# Fitting a nanobody to a DUF3168 protein

The surface this nanobody covers is a patch of beta strands and an adjoining loop on a DUF3168 domain-containing protein from Beutenbergiaceae. The strands offer a mix of hydrophobic and polar side chains, while the loop is rich in proline and glycine.

Target sequence: MIDLTLVLTAAAGRLAAAGVADYEPDGVYPSGATGVVLKNMPTGPDRVVVLNAYQPGGTPDPNDPVETVMLQLRTRGIAYPPTDVDDLAEAAVAALSGHRAVWPGLYVSRSYRISSAQLGADQNRRQERTDNLHLTLTR

Starting nanobody: QVQLQESGGGLVQAGGSLRLSCAASGNISSFDFLGWYRQAPGKEREFVAAIIGGGQLVYADSVKGRFTISRDNAKNTVYLQMNSLKPEDTAVYYCASGDENYWGQGTQVTVSS

Co-folded model of the target and the binder:
């Protein structure tokens, strides 16, 4: 079974390497930054990608080292323009999509988006959305 | 160890409906992922639908509005209600759980034109 924490930190590192967002392991960012945060949506910064991971289980063939992970991005943009969330989310999805990619500490043989949803605005008029990716990992 | 057993597959005409069931031997109320994948001959296994994080429903774009995933924790069972079936839905459907390293054995769904 793959370590889902490794998947999250590898995805965060990939987003940072691609210039989509900053990744600080302590989750603390200056005002005006674009940050990656694991698990929970923070109060700040305004612009953030929150990562969660879920595993549907291993492969049916125990001799096949392939594992499947669903990676969820929950993205929040600045309040204006309200489309900022879409710019950030599409950049993040593009950076995490593809095949035969080397993320920091993780080889991802294939990744692609399987769904997205708009979540509306929070109390500070910052739009949020989710994007779910299918990841195929080789151990 | 938990086992997953799929049932409810069969032959149906296009436009018809089927309900798939996945019985688990373990307590599914604590599972962080419960879902369905499918595989047609000569194709890669693809995501269909899941319940994640204890309640969020996720559907592949190709099945949104036609398929509904649900669960009955008292019966330890996950369901996939499939409506408005198309020939391209023909596949072996697999149940999957995030707390178990195995998938179910699969149930064949065949949609004739």
């Amino acid at each position: 079974m793959i370590d889902l924490t490794l998947v999250l930190t590898a995805a965060a590192g990939r987003l940072a390497a691609a210039g989509v967002a900053d990744y600080e392991p302590d989750g603390v960012y200056p005002s005006g930054a674009t940050g990656v945060v694991l698990k929970n949506m923070p109060t700040g910064p305004d612009r953030v990608v929150v990562l969660n991971a879920y595993q549907p289980g291993g492969t049916p063939d125990p001799n096949d080292p392939v594992e499947t992970v669903m990676l969820q991005l929950r993205t929040r943009g600045i309040a204006y323009p309200p489309t900022d969330v879409d710019d950030l989310a599409e950049a993040a999805v593009a950076a995490l999509s593809g095949h035969r990619a080397v993320w920091p500490g993780l080889y991802v043989s294939r990744s692609y988006r399987i769904s997205s949803a708009q979540l509306g605005a929070d109390q500070n008029r910052r739009q949020e959305r989710t994007d779910n990716l299918h990841l195929t990992l080789t151990r | 160890q938990v086992q997953l057993q799929e049932s409810g597959g069969g032959l149906v005409q296009a436009g018809g409906s089927l309900r798939l069931s996945c019985a688990a031997s373990g307590n599914i109320s604590s599972f962080d992922f419960l879902g369905w994948y499918r595989q047609a001959p000569g194709k890669e296994r693809e995501f269909v639908a899941a319940i994640i994080g204890g309640g969020q429903l996720v559907y592949a774009d190709s099945v949104k509005g036609r398929f509904t995933i649900s669960r009955d924790n008292a019966k330890n069972t996950v369901y996939l209600q499939m409506n408005s079936l198309k020939p391209e839905d023909t596949a072996v459907y697999y149940c999957a759980s995030g707390d178990e390293n195995y998938w179910g054995q699969g149930t064949q769904v065949t949609v004739s034109s």

All structures and binding outcomes here are computed, and none has been measured. Numbering runs sequentially along each chain, without an antibody scheme. Each variant is compared with the working design, the best so far. Residues belong to the nanobody unless identified as the target's.

## The rim of the interface

What happens on changing tyrosine 59 to valine, glutamate 100 to histidine and tyrosine 102 to histidine? In CDR2, Tyr59 grazes target Ile114 and Ser115. In CDR3, Glu100 has no lasting partner, and Tyr102 brushes target Gly58 and Thr59.

Prediction: The combination is expected to help, and becomes the working design. His100 rests against target Met1 and framework Asp61 against target Ser115, while Val59 and His102 make only light contact. The added packing may explain the gain, though no single edit can be credited.

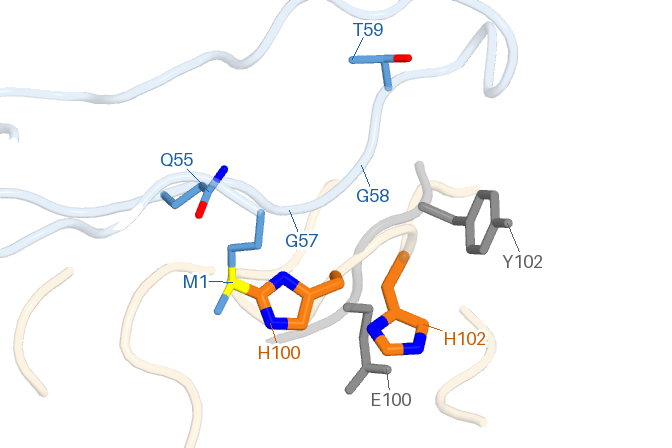
Tyrosine 102 and glutamate 100 to histidine, with old side chains gray, new ones orange, and target Met1, Gly58, Thr59 and neighbors blue. Throughout, dashed lines are the polar contacts of just the one model drawn; a bond that most other predictions lack is treated as absent in the text.

What about aspartate 32 to glutamate with histidine 102 to aspartate? Asp32, in CDR1, lies against target Tyr54, and His102 skims target Pro56 and Gly58.

Prediction: This pair is also expected to help, and both edits carry forward. Glu32 only grazes target Tyr54, and Asp102 has no regular partner, so the contacts do not explain the improvement.

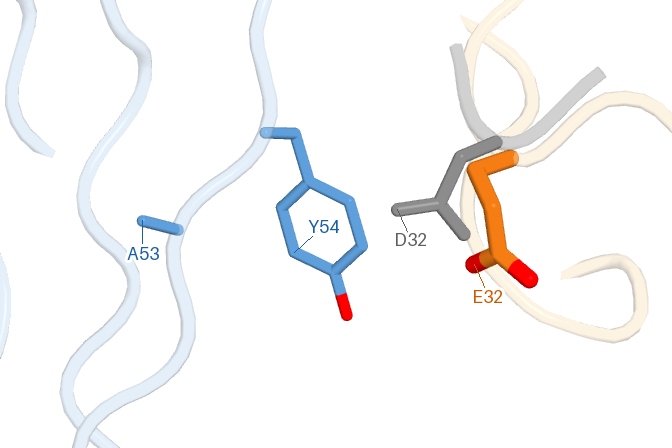
Aspartate 32 to glutamate, beside target Ala53 and Tyr54.

## CDR2 and the target's strands

How does the design respond to isoleucine 52 to threonine and asparagine 101 to phenylalanine? Ile52, in CDR2, nestles against target Tyr54 and Met70. Asn101, in CDR3, brushes target Gly58 and Thr59.

Prediction: The edits are expected to hurt badly, and are dropped. The variant cannot be placed reliably on the target. Threonine, smaller and more polar, may cover the hydrophobic patch poorly, but the bulky phenylalanine could also be responsible.

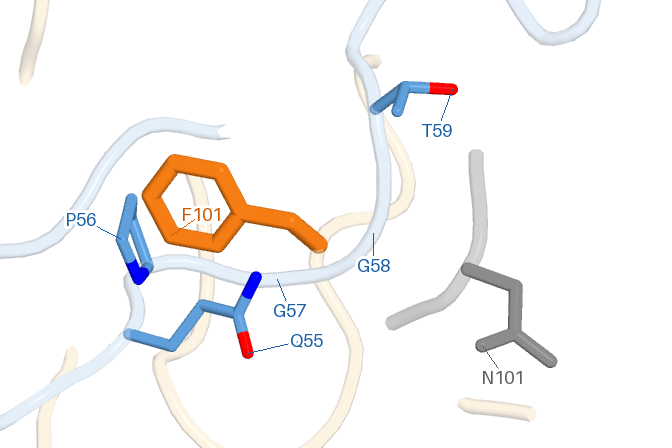
Asparagine 101 to phenylalanine, overlaid on the working design's pose beside target Gln55 through Thr59.

Does valine 59 to serine matter on its own? Val59 makes only glancing contact with target Ser115.

Prediction: Serine is expected to hurt, so valine stays. Ser59 lightly touches target Ile114 and Ser115, which offers little explanation. Valine's preference for strand conformations may help support this part of the nanobody.

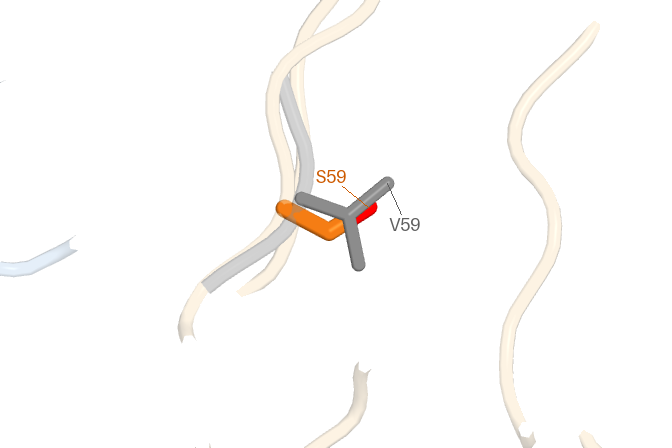
Valine 59 to serine, with no target residue near enough to draw.

What follows from glycine 53 to lysine and glutamine 56 to glycine, both in CDR2? Gly53 skims target Tyr54, and Gln56 hydrogen bonds to target Gln72.

Prediction: Together they are expected to hurt severely, and neither is kept. No dependable binding pose emerges. Glycine removes a hydrogen-bonding side chain, and lysine may crowd the target's tyrosine; either could matter.

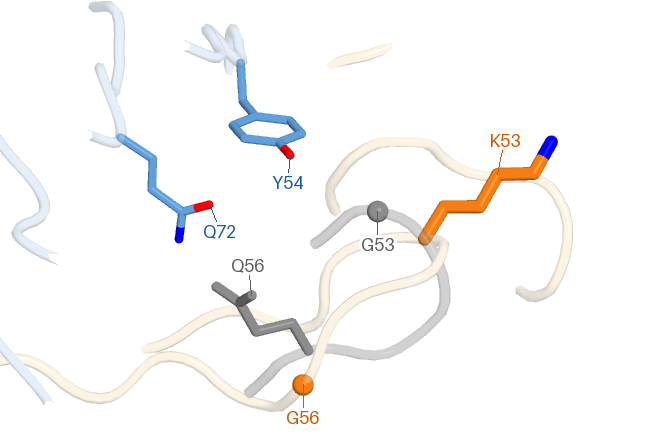
Glutamine 56 to glycine and glycine 53 to lysine, near target Tyr54 and Gln72.

## Around the target's tyrosine and loop

What does one methyl group do, in glycine 98 to alanine? In CDR3, Gly98 shares a backbone hydrogen bond with target Pro56.

Prediction: The edit is expected to hurt, and glycine remains. Ala98 loses that bond and only brushes target Gln55, Pro56 and Gly57. Glycine probably allows a close approach or a backbone shape that alanine disfavors.

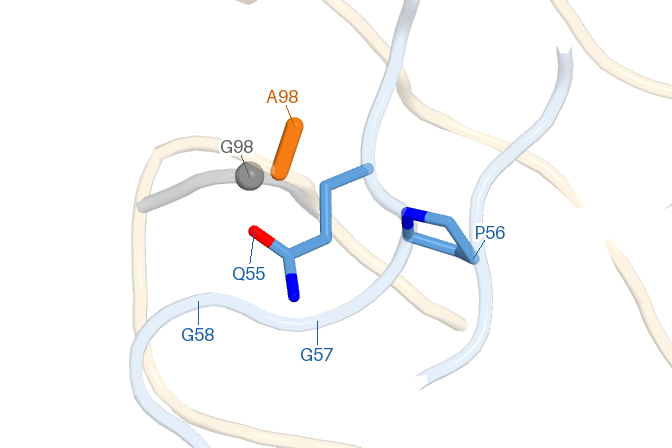
Glycine 98 to alanine, beside target Gln55 through Gly58.

How do glutamate 32 to valine, isoleucine 52 to glutamate and serine 97 to tyrosine fare together? Glu32 grazes target Tyr54, and Ile52 covers target Tyr54 and Met70. Ser97, in CDR3, bonds backbone to backbone with target Pro56 and Gly57.

Prediction: This set is expected to hurt greatly and is discarded. Its placement is uncertain. Plausible causes include a charge on the hydrophobic patch and a large ring where the backbones meet.

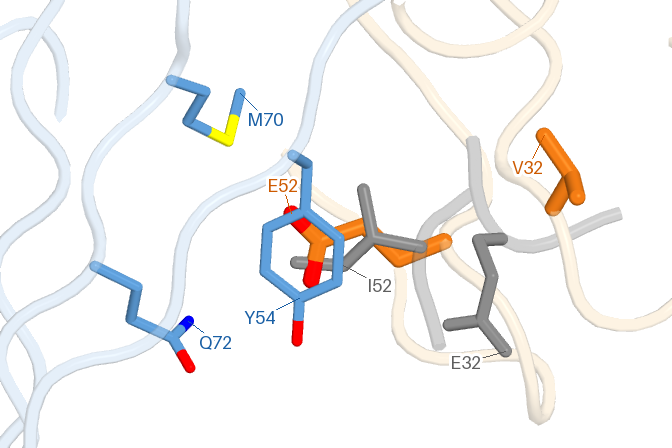
Isoleucine 52 to glutamate and glutamate 32 to valine, overlaid on the working design's pose near target Tyr54, Met70 and Gln72.

What if the edits are serine 97 to valine and asparagine 101 to serine? Ser97 has its backbone bonds to target Pro56 and Gly57, while Asn101 lightly meets target Gly58 and Thr59.

Prediction: They are expected to hurt considerably, so both are left behind. Val97 keeps the bond to target Pro56 but loses the other. Ser101 gains a backbone bond to target Gly58, and Val58 settles against target Met70. The backbone pairing may have shifted unfavorably despite these additions.

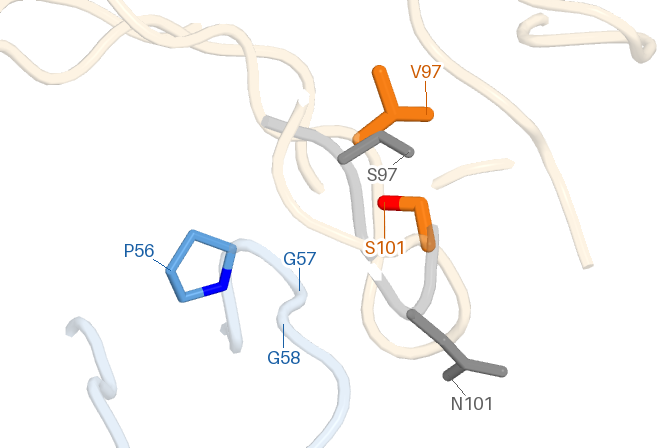
Serine 97 to valine and asparagine 101 to serine, along target Pro56, Gly57 and Gly58.

Where do glutamate 32 to alanine, phenylalanine 33 to tyrosine and glutamine 56 to glutamate lead? Glu32 skims target Tyr54, and its CDR1 neighbor Phe33 presses against target Tyr54, Pro56 and Met70. Gln56 bonds to target Gln72.

Prediction: The working design stands, as the trio is expected to hurt sharply. Tyr33 no longer packs against target Met70, though the other contacts persist. The added hydroxyl or the charge on Glu56 may be costly to shield from water.

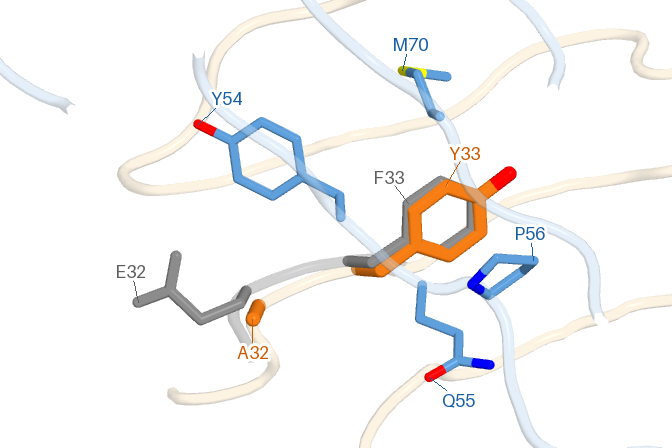
Phenylalanine 33 to tyrosine and glutamate 32 to alanine, with target Tyr54, Pro56 and Met70.

What comes of glutamate 32 to aspartate, glutamine 56 to isoleucine and histidine 100 to phenylalanine? Glu32 and His100 brush target Tyr54 and Gly58 respectively, and Gln56 hydrogen bonds to target Gln72.

Prediction: These edits are expected to hurt a great deal and are not adopted. No trustworthy pose results. Isoleucine's side chain cannot hydrogen bond, which may contribute, but the other edits cannot be ruled out.

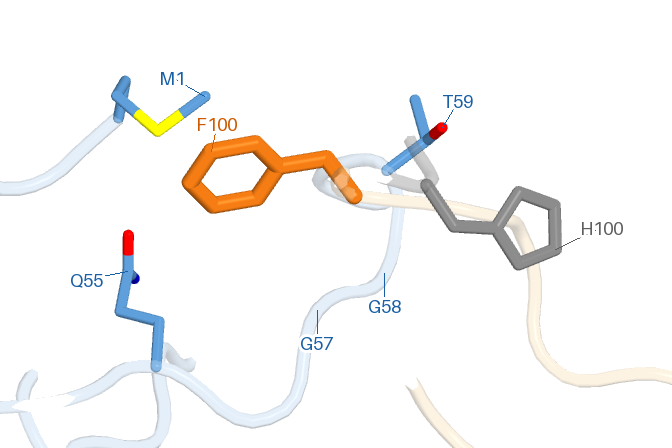
Histidine 100 to phenylalanine, near target Met1, Gly58 and Thr59.

What is the effect of isoleucine 52 to tryptophan with glycine 98 to lysine? Ile52 sits on target Tyr54 and Met70, and Gly98 bonds to the backbone of target Pro56.

Prediction: The pair is expected to hurt heavily and is set aside. The complex cannot be modelled with confidence. Both edits add bulk at close contacts, so crowding is a likely cause.

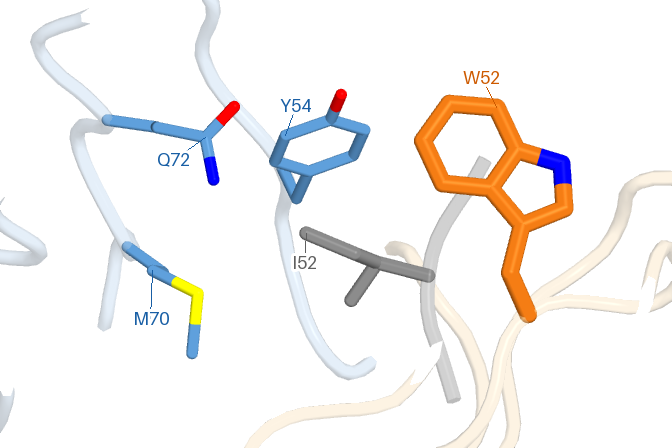
Isoleucine 52 to tryptophan, overlaid on the working design's pose beside target Tyr54, Met70 and Gln72.

How does a charge reversal, glutamate 32 to arginine, play out? Glu32 just reaches target Tyr54.

Prediction: Arginine is expected to hurt, so glutamate stays. Yet Arg32 lies against target Tyr54 and bonds to the backbone of target Ala53. Phe33 also gains contact with target Gln55, and Asn101 bonds to target Gly58. These additions do not explain the loss, which might reflect charge or the cost of immobilizing a long side chain.

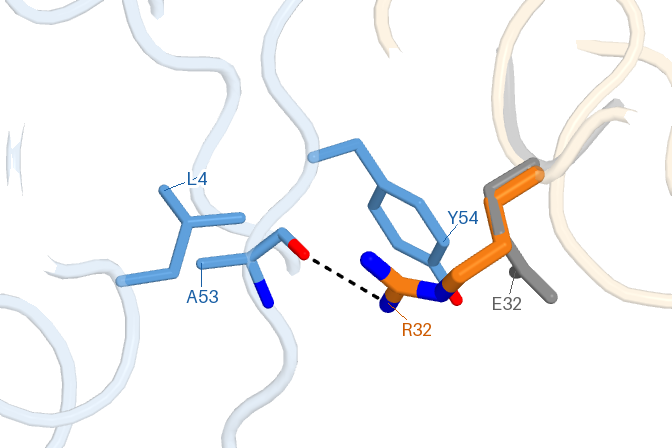
Glutamate 32 to arginine, with target Leu4, Ala53 and Tyr54.

What happens with isoleucine 52 to phenylalanine, glycine 53 to tryptophan and alanine 96 to leucine? Ile52 meets target Tyr54 and Met70, Gly53 grazes that tyrosine, and Ala96, in CDR3, rests on target Pro56.

Prediction: Enlarging all three is expected to hurt badly, and none carries forward. The pose is unresolved. Even hydrophobic side chains may be too large for this hydrophobic surface to accommodate.

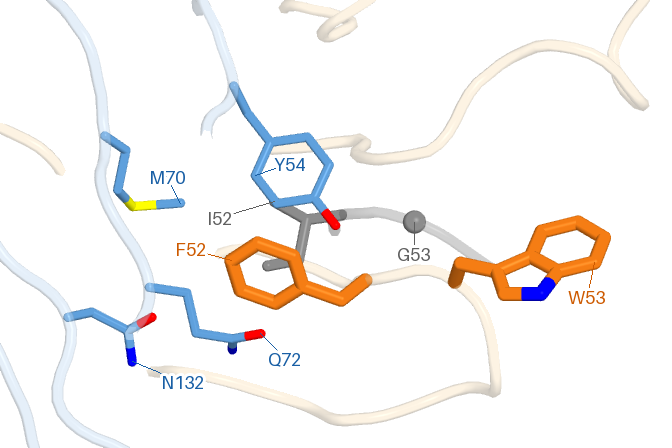
Isoleucine 52 to phenylalanine and glycine 53 to tryptophan, near target Tyr54, Met70, Gln72 and Asn132.

## CDR3 and its surroundings

What does histidine 100 to lysine do alone? His100 makes light contact with target Gly58.

Prediction: Lysine is expected to help, and joins the working design. Lys100 has no persistent target partner. However, Gly98 gains a backbone bond to target Gln55, Phe33 packs against that same residue, and Asn101 meets target Met1. The benefit may be indirect, with a flexible, water-facing lysine letting its neighbors settle.

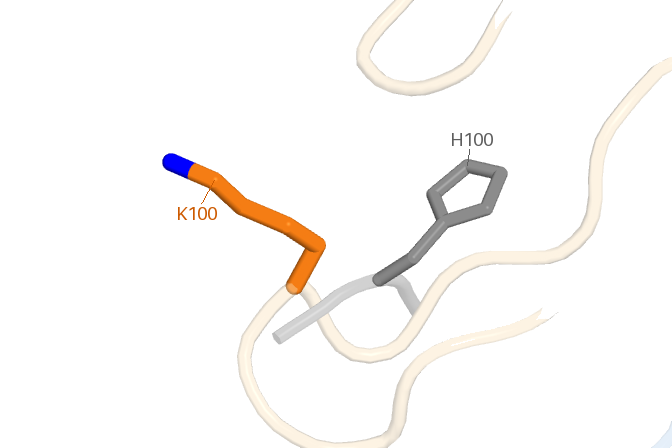
Histidine 100 to lysine, with no target residue near enough to draw.

How about valine 59 to phenylalanine, serine 97 to phenylalanine and glycine 98 to leucine? Val59 brushes target Ser115. Backbone bonds link Ser97 to target Pro56, and Gly98 to target Gln55 and Pro56.

Prediction: The combination is expected to hurt severely and is dropped. No reliable arrangement is found. Since even alanine is disfavored at position 98, leucine there is a reasonable suspect, though either phenylalanine could contribute.

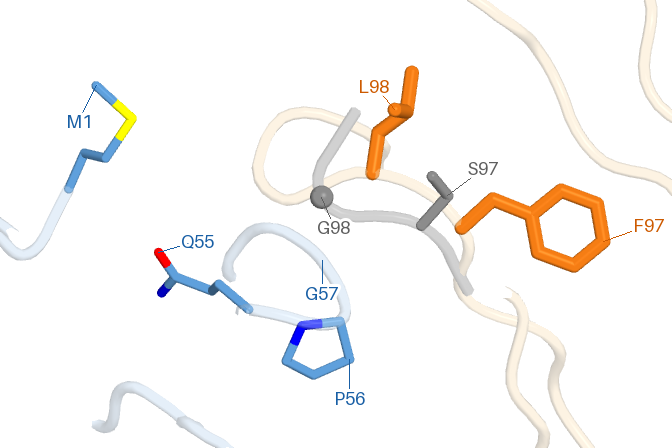
Glycine 98 to leucine and serine 97 to phenylalanine, beside target Met1, Gln55, Pro56 and Gly57.

What results from phenylalanine 33 to serine, glycine 98 to aspartate and asparagine 101 to lysine? Phe33 spans target Tyr54, Gln55 and Pro56, and Gly98 bonds to the latter two. Asn101 touches target Met1 and bonds to the backbone of target Gly58.

Prediction: This set is expected to hurt greatly and is not kept. The nanobody adopts a different pose, where Asp98 forms a salt bridge with target Arg110 and hydrogen bonds with target Thr68, His134 and Thr136. Ser33 and Lys101 merely graze target Arg110 and Pro56 respectively. The new polar contacts apparently cannot replace the aromatic packing and backbone pairing.

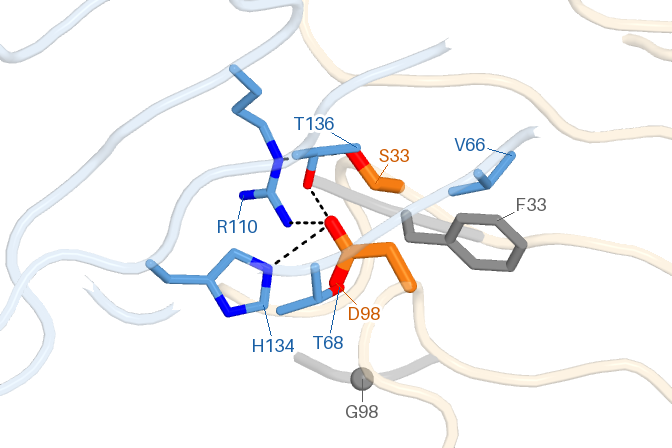
Glycine 98 to aspartate and phenylalanine 33 to serine, with the working design overlaid on the variant's pose near target Thr68, Arg110, His134 and Thr136.

And what of isoleucine 52 to threonine, alanine 96 to isoleucine and glycine 98 to tyrosine? Ile52 covers target Tyr54 and Met70, Ala96 meets target Pro56, and Gly98 pairs with the backbone of target Gln55 and Pro56.

Prediction: These edits are expected to hurt by a wide margin, leaving the working design unchanged. The variant has no convincing pose, perhaps because it thins the hydrophobic packing while crowding the target's loop.

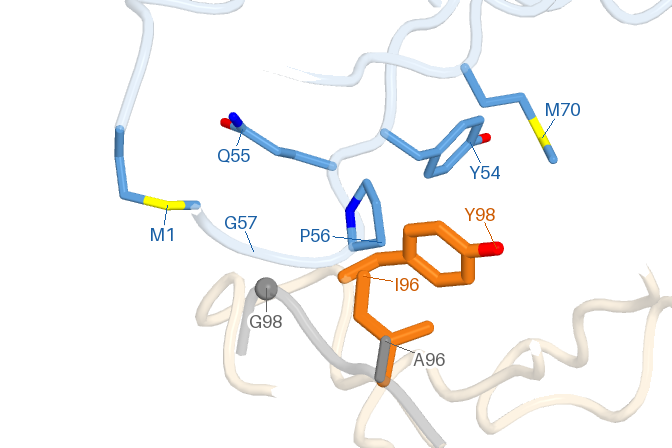
Glycine 98 to tyrosine and alanine 96 to isoleucine, overlaid on the working design's pose near target Tyr54, Gln55, Pro56 and Met70.

## The whole interface

The best design differs from the start by Glu32, Val59, Lys100 and Asp102. It is predicted to bind far better, with a confidently modelled interface.

Final nanobody: QVQLQESGGGLVQAGGSLRLSCAASGNISSFEFLGWYRQAPGKEREFVAAIIGGGQLVVADSVKGRFTISRDNAKNTVYLQMNSLKPEDTAVYYCASGDKNDWGQGTQVTVSS

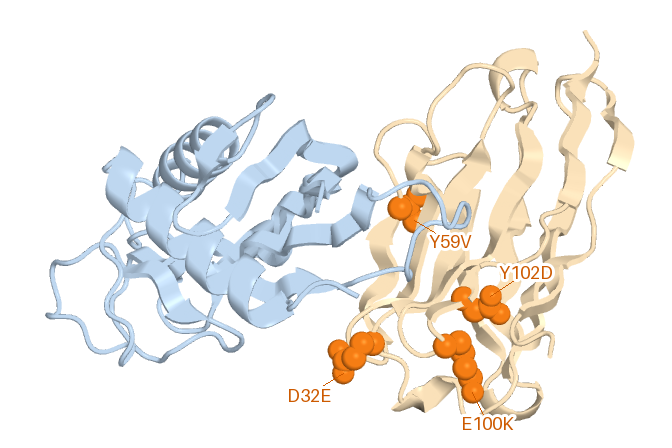
The final complex, with the target pale blue, the nanobody pale orange and side chains that differ from the start as orange spheres.

The predictions favor keeping the core: hydrophobic Phe33 and Ile52 over target Tyr54, Pro56 and Met70, and polar Gln56 opposite target Gln72. Along the target's loop they favor small residues, with Ala96 packing and Ser97 and Gly98 pairing backbones, while Asn101 bonds to target Gly58. Of these, only Gly98 is tested alone, so the other preferences are less certain.

The unedited framework extends the modelled interface. Aromatic Tyr37 and Trp103 meet target Pro56, Phe47 covers target Met70 and Ile114, and Glu44 forms a salt bridge with target Arg110.

The predicted gains come from the rim, where single edits favor glutamate over arginine at 32, valine over serine at 59, and lysine over histidine at 100. The predictions argue against combinations that add bulk at 53 or 96 through 98, or put polar or oversized side chains at 33 or 52, and against treating extra contacts as proof of a better fit.